An arginine in a loop of the target, a head-tail adaptor protein from the Rhizobium/Agrobacterium group, stands out at this site: the starting nanobody meets it with a salt bridge, a hydrogen bond and aromatic side chains.

Target sequence: MTGGGDLRRSFGFWKPTDSNDGFGTVIPGAGPPALQFTTAGRFRVLNGDEIFLNGVVSGTRMVEVTIRMQPKSKGVNTTWFMRDTRDNRRYNIKLMTPSEKGDFISFRAEEGKP

Starting binder sequence: QVQLQESGGGLVQAGGSLRLSCTTSGLTSSILLLSWFRQAPGEEREFVGAIITGTGSTDYADSVKGRFTISRDNAKNTFYLQMNSLKTEDTAVYYCAAFVASPYSYDYAQTYWGQGTQVTVSS

Structure prediction before any mutation:
């Protein structure tokens, strides 16, 4: 159950940017990531049953981050990543699920390289 | 390298106000996010609020919204936490933090921390 008081961490949401190969060709996602916004969030490490993802078995840590639905979160997609602003841990977004009431949105994410 | 120094902590009565300052130095043009965190004894360090340096966009923990405000003075390389309507549960060590992009890797960032300043709210 998520209430506003449970959002005790902070996450920065980073968007990939494009780069250029020096010959006029755009290379999608190869540019520096850009920090778009930060927001308070709830953090939860997924249990073993929750980690099973259609036959994918990984040594990586899977997490759920829940934030309030807000205008700045509406552009987020699975090419973005989050960083916990306390410890700099990176979480690559895999799935986004709005709450039934639409007041929160949850991100299931895989812990990435630092 | 970025160095941070907090100041302005102290003892204040419940309902009172206090302003914390965080002075930044070093490679401050690399700072992407300036944040305040706090930690009470026996608890995890928790988020209070942050400002994105490029946009000025702010965000706050629900427990402090409407009472705390972050602002910046770029000429002094200083950002502030204005704390109003203080409660005894606001008692903690307050830390400022700077989130910096690595000059050698665009997808890697480093957080620098101040040493903390004590805020004590008496009833």
């Amino acid at each position: 159950m998520t209430g506003g008081g449970d959002l005790r961490r902070s996450f920065g949401f980073w968007k990939p940017t494009d780069s250029n190969d020096g010959f006029g060709t755009v290379i999608p996602g190869a540019g520096p990531p850009a920090l778009q916004f930060t927001t308070a969030g709830r953090f939860r490490v997924l249990n073993g049953d929750e980690i099973f993802l259609n036959g994918v078995v990984s040594g990586t840590r899977m997490v759920e981050v829940t934030i309030r639905m807000q205008p700045k979160s509406k552009g987020v997609n699975t090419t973005w990543f989050m960083r916990d602003t306390r410890d700099n841990r990176r979480y690559n977004i895999k799935l986004m699920t709005p709450s039934e009431k639409g007041d929160f949105i949850s991100f299931r994410a895989e812990e990435g390289k630092p | 390298q970025v160095q941070l120094q907090e100041s302005g902590g102290g003892l204040v009565q419940a309902g009172g106000s206090l302003r914390l300052s965080c002075t930044t130095s070093g490679l401050t043009s690399s700072i992407l996010l300036l944040s305040w965190f706090r930690q009470a004894p026996g608890e995890e360090r928790e988020f209070v609020g942050a400002i994105i340096t490029g946009t000025g966009s702010t965000d706050y923990a629900d427990s402090v919204k409407g009472r705390f405000t972050i602002s910046r003075d770029n000429a002094k390389n200083t950002f502030y936490l204005q704390m109003n309507s203080l409660k005894t549960e606001d008692t903690a060590v307050y830390y400022c933090a700077a989130f910096v992009a690595s000059p050698y890797s665009y997808d890697y960032a480093q957080t620098y921390w101040g040493q903390g300043t004590q805020v004590t709210v008496s009833s």

That arginine is R86, and its partners belong to the nanobody's framework. Numbering is sequential along each chain and follows no antibody scheme. All structures and binding effects here are computed, with nothing measured in a laboratory. Each trial alters the current lead, the best design up to that point.

## Trial 1

What happens with L33I in CDR1 and F99V in CDR3?

Result: Predicted binding is much stronger, and this becomes the current lead. Binder residue 33 keeps target T38 and trades T85 for L35. Residue 99 leaves target W14, R83 and N88 to settle against T85. The two β-branched side chains may share the surface better, though neither can be credited alone.

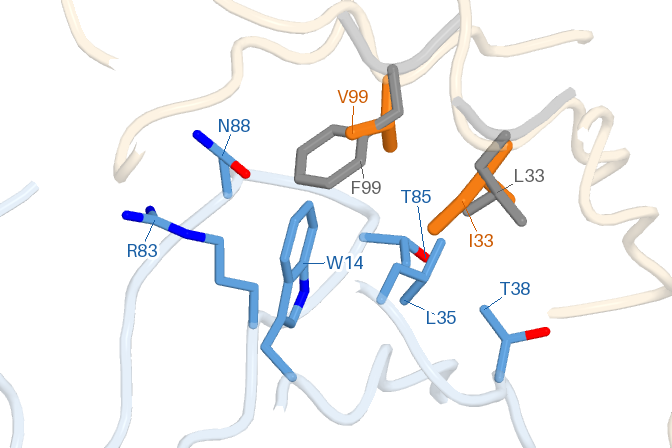
L33I and F99V near target L35, T38 and T85, with old side chains gray, new ones orange and target residues blue. Only one of the repeated predictions is pictured each time, with dashes for its possible hydrogen bonds; the text follows the consensus of the predictions, so the two can differ.

## Trial 2

How do Y108F and T111E, both in CDR3, fare?

Result: Predicted binding is far weaker. In the current lead, Y108 grazes target R83, while T111 hydrogen-bonds to the target's T85 backbone and rests against R86. The variant cannot be placed reliably, so there are no new contacts to explain the loss.

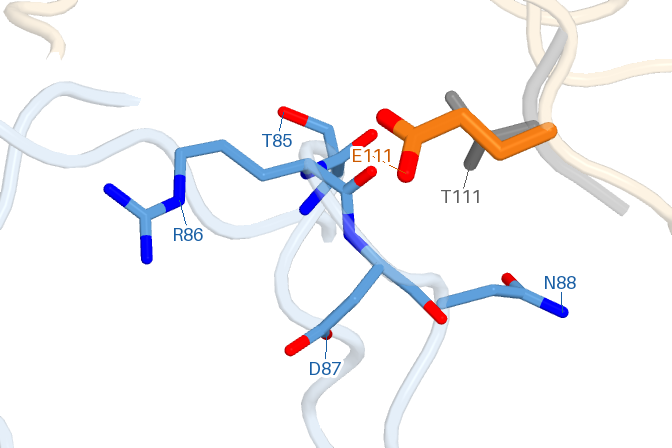
T111E, overlaid on the earlier pose, beside target T85, R86, D87 and N88.

## Trial 3

What if Y108F comes with S57G in CDR2?

Result: Predicted binding is essentially unchanged, and the current lead stays. Binder residue 57 has no lasting target contact in either form, and F108 lies against target P114. Y108F appears tolerable, which casts suspicion on T111E in trial 2.

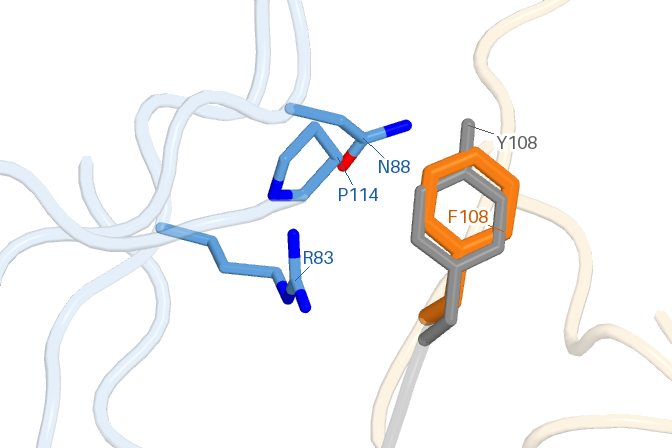
Y108F with target R83, N88 and P114.

## Trial 4

What do D59I in CDR2 and A109M in CDR3 do?

Result: The pair makes predicted binding much weaker. I59 touches target T38 but lacks the aspartate's hydrogen bond to the target's A40 backbone. M109 reaches target W14 and R83, whereas A109 makes a backbone hydrogen bond to N88. Binder I33 and I52 also lose some packing. New nonpolar contact apparently fails to repay these losses.

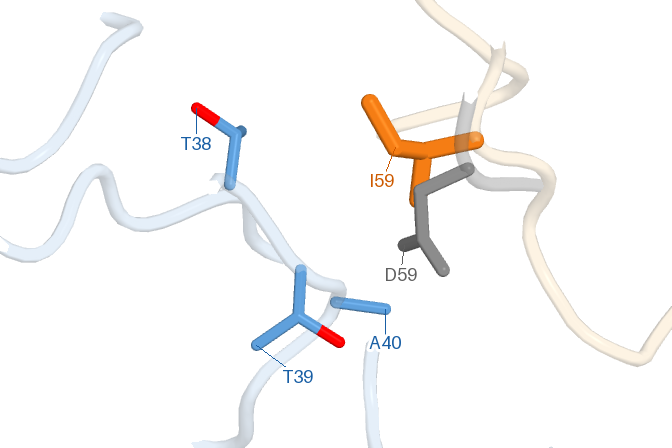
D59I beside target T38, T39 and A40.

## Trial 5

How does the binder respond to I33Q in CDR1 with D59Y?

Result: Predicted binding is far weaker, and no dependable pose emerges. The changes remove an isoleucine that fits against target L35 and T38, along with the aspartate bonded to target A40. Either loss could matter.

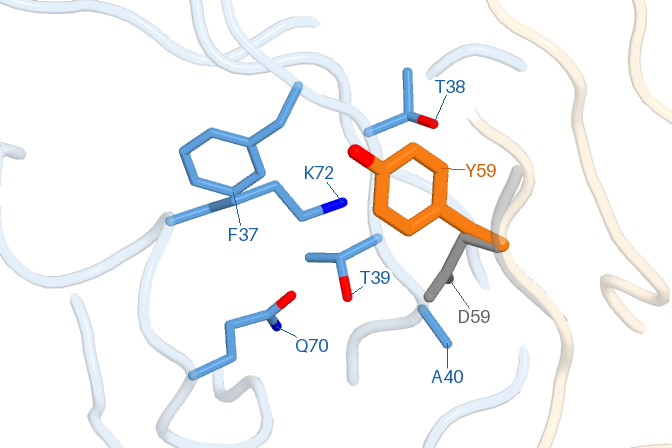
D59Y, overlaid on the earlier pose, near target T38, T39 and A40.

## Trial 6

What about D59Y with V99T in CDR3?

Result: Again predicted binding is much weaker, with no trustworthy pose. Threonine resembles in shape the valine resting on target T85, whereas tyrosine is far bulkier than the aspartate beside target T39 and A40. Replacing binder D59 is the common thread since trial 4, and a likely cause.

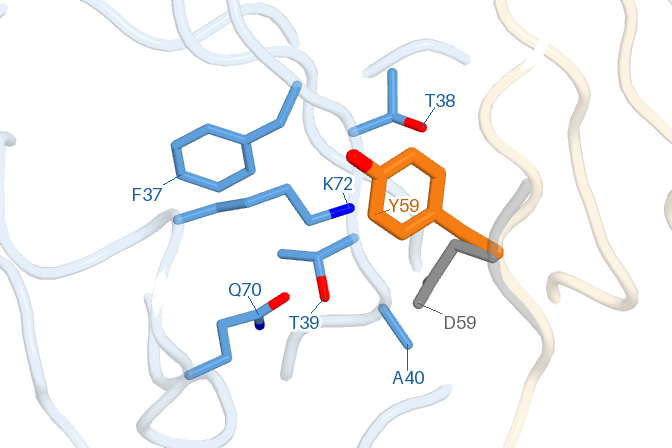
D59Y on the earlier pose, with target F37 through A40, Q70 and K72.

## Trial 7

What follows from S35G in CDR1 plus Y108F?

Result: The variant has far weaker predicted binding and an uncertain placement. Binder S35 and Y108 only brush target T85 and R83, respectively, so contacts do not explain this. Since Y108F is tolerated in trial 3, glycine may be loosening the nanobody's own structure.

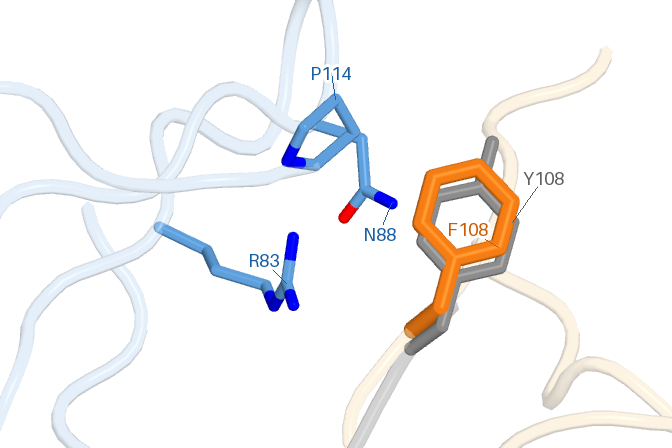
Y108F near target R83, N88 and P114.

## Trial 8

How do L32Y in CDR1 and I52D in CDR2 compare with the current lead?

Result: Predicted binding is much weaker, and the complex cannot be modelled reliably. Binder L32 ordinarily leans on target W14, and I52 on target L35, F37 and T38. A charge on that largely nonpolar patch is plausibly costly, though the larger Y32 may contribute.

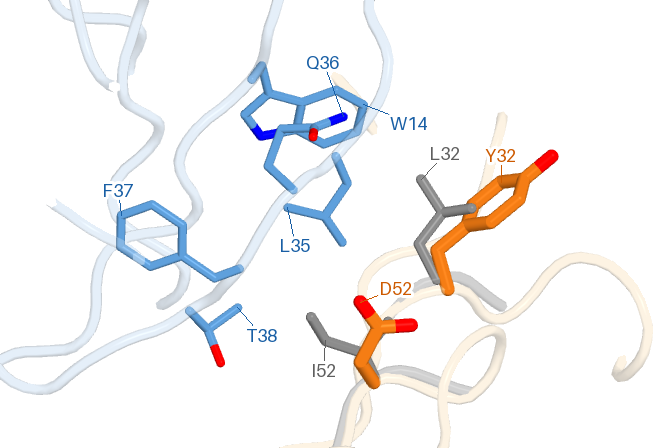
I52D and L32Y, overlaid on the earlier pose, with target W14, L35, F37 and T38.

## Trial 9

What happens when I33L restores the original CDR1 leucine and Y108W enlarges a CDR3 ring?

Result: Predicted binding is weaker. L33 shifts from target L35 back to T85, and binder V99 loses its own contact there, suggesting that the two compete. W108 spreads over target G31, P32 and P33, while binder Y106 loses P33. The new contacts seem to displace existing ones.

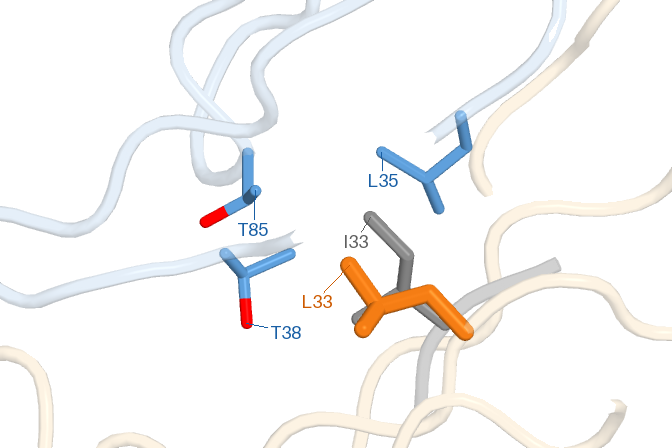
I33L among target L35, T38 and T85.

## Trial 10

What is the effect of V99N and Y108D in CDR3?

Result: Predicted binding is stronger, and both changes enter the current lead. N99 stays against target T85 and adds a hydrogen bond to its backbone, while D108 only skims target R83, N88 and P114. The amide's bond is a plausible source of the gain, which comes despite a lost hydrogen bond from binder R45 to target R86.

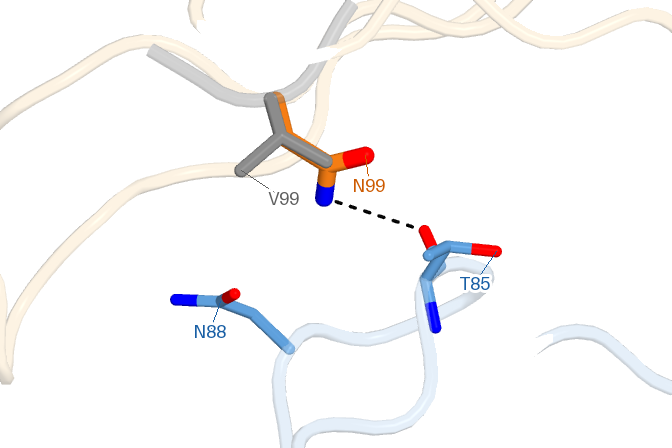
V99N with target T85 and N88.

## Trial 11

What do N99G and D108E do at those same positions?

Result: They leave predicted binding far weaker, with no reliable pose. Glycine removes the side chain that touches and bonds to target T85, and it may make CDR3 more flexible. That seems more disruptive than lengthening the lightly engaged aspartate, but the changes are not separated.

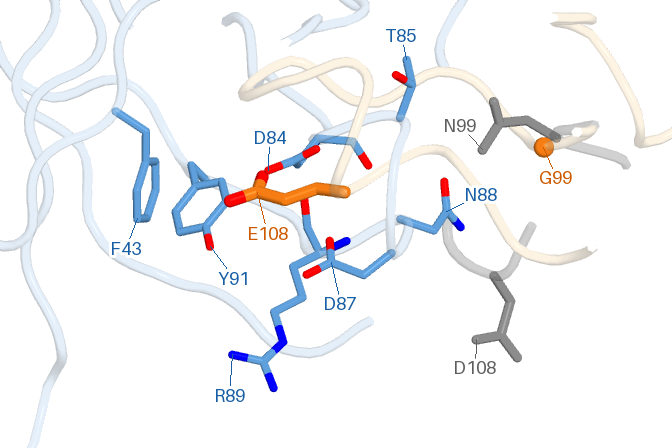
N99G and D108E, overlaid on the earlier pose, near target T85, D87 and N88.

## Trial 12

How do I52V in CDR2 and Y106R in CDR3 perform?

Result: Predicted binding comes out weaker. The shorter V52 keeps target F37 and T38 but no longer reaches L35, and binder D59 slips off T38. R106 still touches target P32, although arginine may suit proline less well than a flat aromatic ring does.

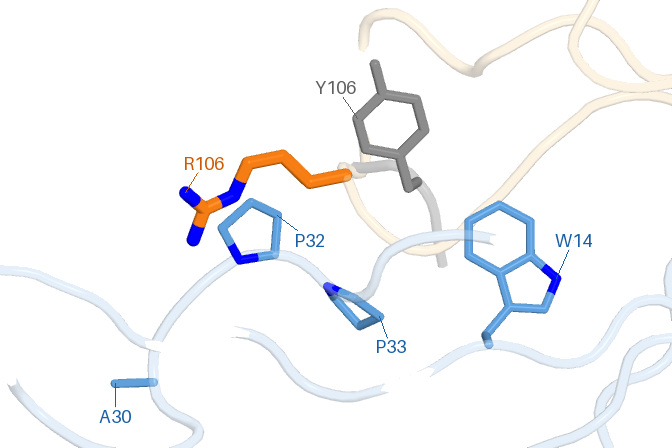
Y106R with target W14, A30, P32 and P33.

## Trial 13

What comes of A50N in CDR2 with T111L in CDR3?

Result: Predicted binding is stronger, making this the current lead. Where alanine hardly reaches target T38, N50 hydrogen-bonds to both S10 and T38, a natural pairing of an amide with hydroxyl-bearing residues. Binder residue 111 moves from target R86 to D87. Elsewhere, binder R45 regains its bond to target R86, binder N99 bonds to target N88, and binder A109 meets target R83. Both changes may contribute.

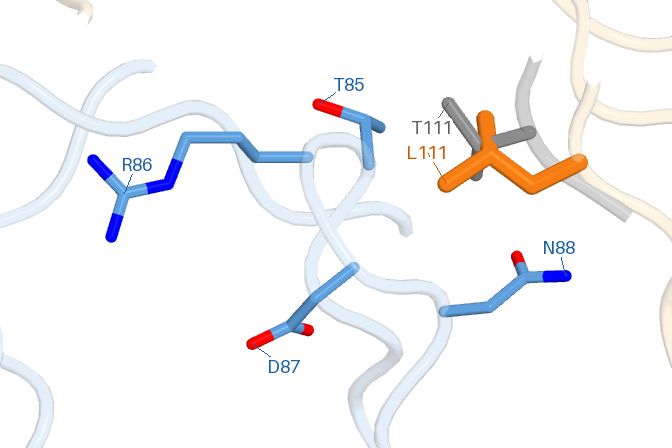
T111L beside target T85, R86, D87 and N88.

## Trial 14

What if S35G in CDR1 accompanies L111I?

Result: This pair gives weaker predicted binding. I111 touches target R86 and N88 as well as D87, but G35 and binder N99 no longer rest near or against target T85 as before. A backbone hydrogen bond to target R83 also passes from binder D107 to Y106. As in trial 7, the glycine may withdraw structural support.

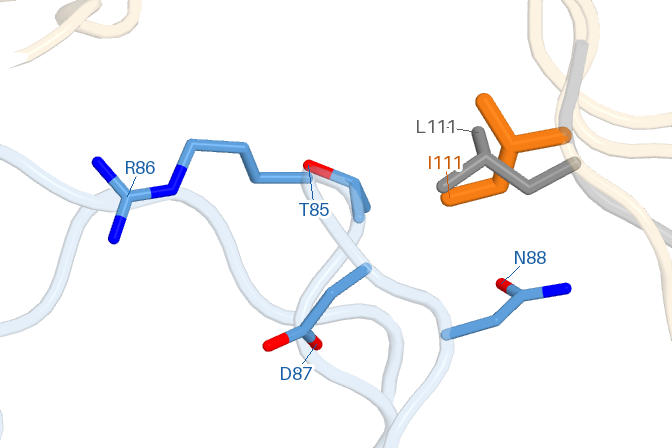
L111I with target T85 through N88.

## Trial 15

How does CDR3 take Y106D and L111T?

Result: Predicted binding stays about level, so neither change is kept. D106 gives up target G31, P32 and P33 for salt bridges with R83 and R90, but binder D107 loses its bonds to those arginines. T111 leaves target D87 for R86 and the T85 backbone. Gains and losses appear to cancel.

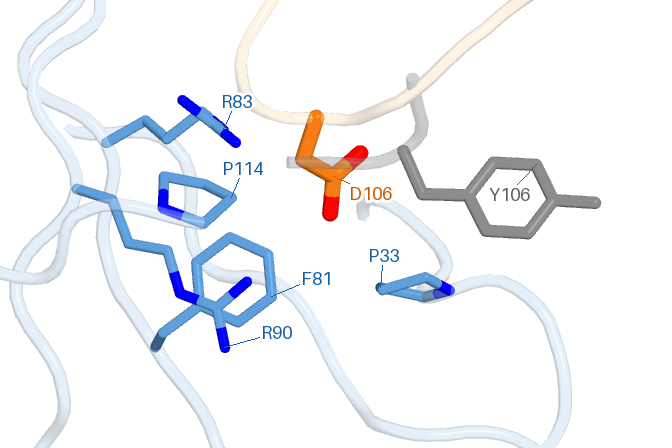
Y106D, with the old binder overlaid on the new pose, near target P33, R83 and R90.

## Trial 16

What happens with I52N in CDR2 and N99V in CDR3?

Result: Predicted binding becomes much weaker. N52 retains only a glancing contact with target L35, where isoleucine covers L35, F37 and T38. V99 cannot make the asparagine's hydrogen bonds to target T85 and N88. Each position seems to receive the chemistry that better suits the other.

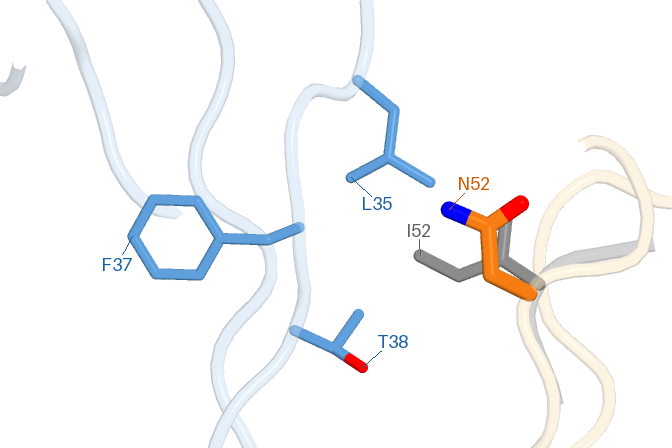
I52N beside target L35, F37 and T38.

## Trial 17

What do Y106H and L111Y in CDR3 bring?

Result: Far weaker predicted binding follows. H106 loses the tyrosine's hold on target G31, P32 and P33 and finds no stable replacement. Y111 touches target D87 and N88, while binder N99 loses its bond to the target's T85 backbone. Both the vacated prolines and crowding by Y111 could be responsible.

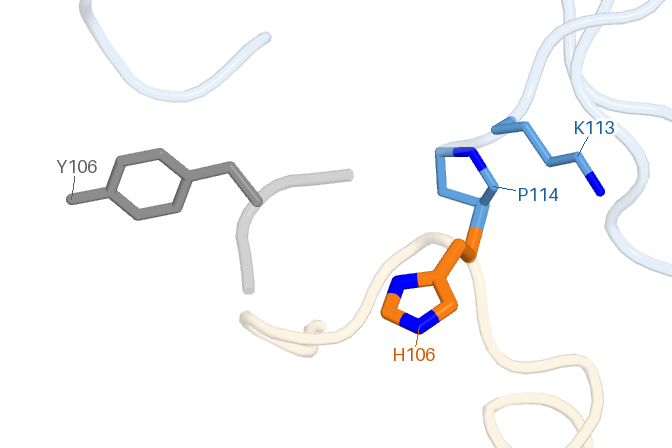
Y106H, with the old binder overlaid on the new pose, and target K113 and P114.

## Trial 18

How about I52Q in CDR2 with L111H in CDR3?

Result: Here predicted binding is weaker. Q52 keeps target L35 and F37 but loses T38. H111 bonds to the target's T85 backbone and touches R86, D87 and N88. Those added contacts may not offset placing a polar amide on the nonpolar patch.

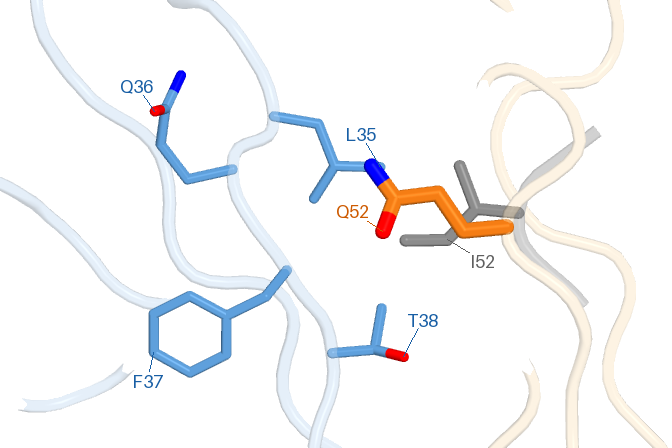
I52Q with target L35, Q36, F37 and T38.

## Trial 19

What is the effect of I33Y in CDR1 and D59Q in CDR2?

Result: Predicted binding is much weaker. Q59 loses the hydrogen bond to target A40 and merely grazes T38 and T39. Y33 keeps target L35 and T38 and extends to T85, where binder N99 loses both its packing and its hydrogen bond. As in trial 9, residue 33 may be intruding on residue 99.

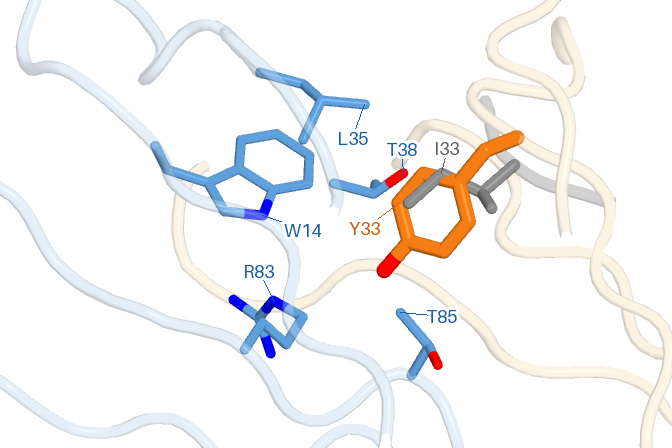
I33Y among target W14, L35, T38, R83 and T85.

## The best design

The design from trial 13 is the best overall, with much stronger predicted binding than the start and a confidently modelled interface. It carries L33I, A50N, F99N, Y108D and T111L.

Final binder sequence: QVQLQESGGGLVQAGGSLRLSCTTSGLTSSILILSWFRQAPGEEREFVGNIITGTGSTDYADSVKGRFTISRDNAKNTFYLQMNSLKTEDTAVYYCAANVASPYSYDDAQLYWGQGTQVTVSS

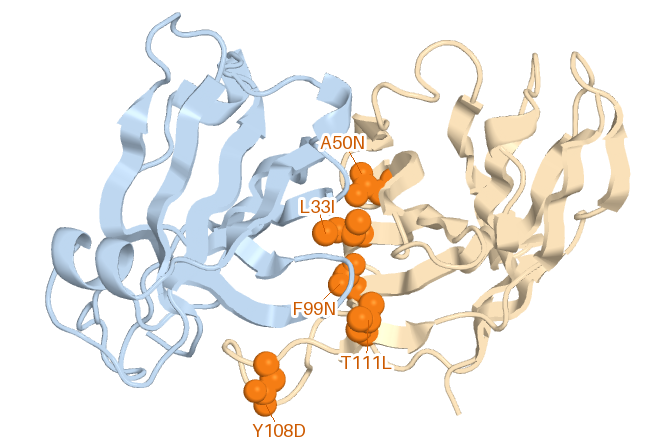
The final complex, with the target pale blue, the binder pale orange and side chains that differ from the start as orange spheres.

## What this target wants

Because the changes come in pairs, preferences at single positions are inferences. Along the target strand from L35 to A40, the predictions favor isoleucine at binder positions 33 and 52 for packing, asparagine at 50 to bond with target S10 and T38, and aspartate at 59 to bond with the target's A40 backbone.

Around target T85 to N88, they favor asparagine at binder position 99 and leucine or threonine at 111. Binder Y106 covers the target's prolines and D107 pairs with target R90, although an aspartate at 106 can take over that pairing. Position 108 appears more permissive. The framework contacts, untested by any change, complete the interface: binder F37, E44, R45 and W113 surround target R86, binder E46 and F47 hold target R8, and binder D62 pairs with target R68.

The predictions disfavor designs that replace binder D59, put a shorter or polar residue at 52, place glycine at 35 or 99, or let residue 33 reach target T85. They tend to favor new contacts that leave the neighboring packing and hydrogen bonds largely intact.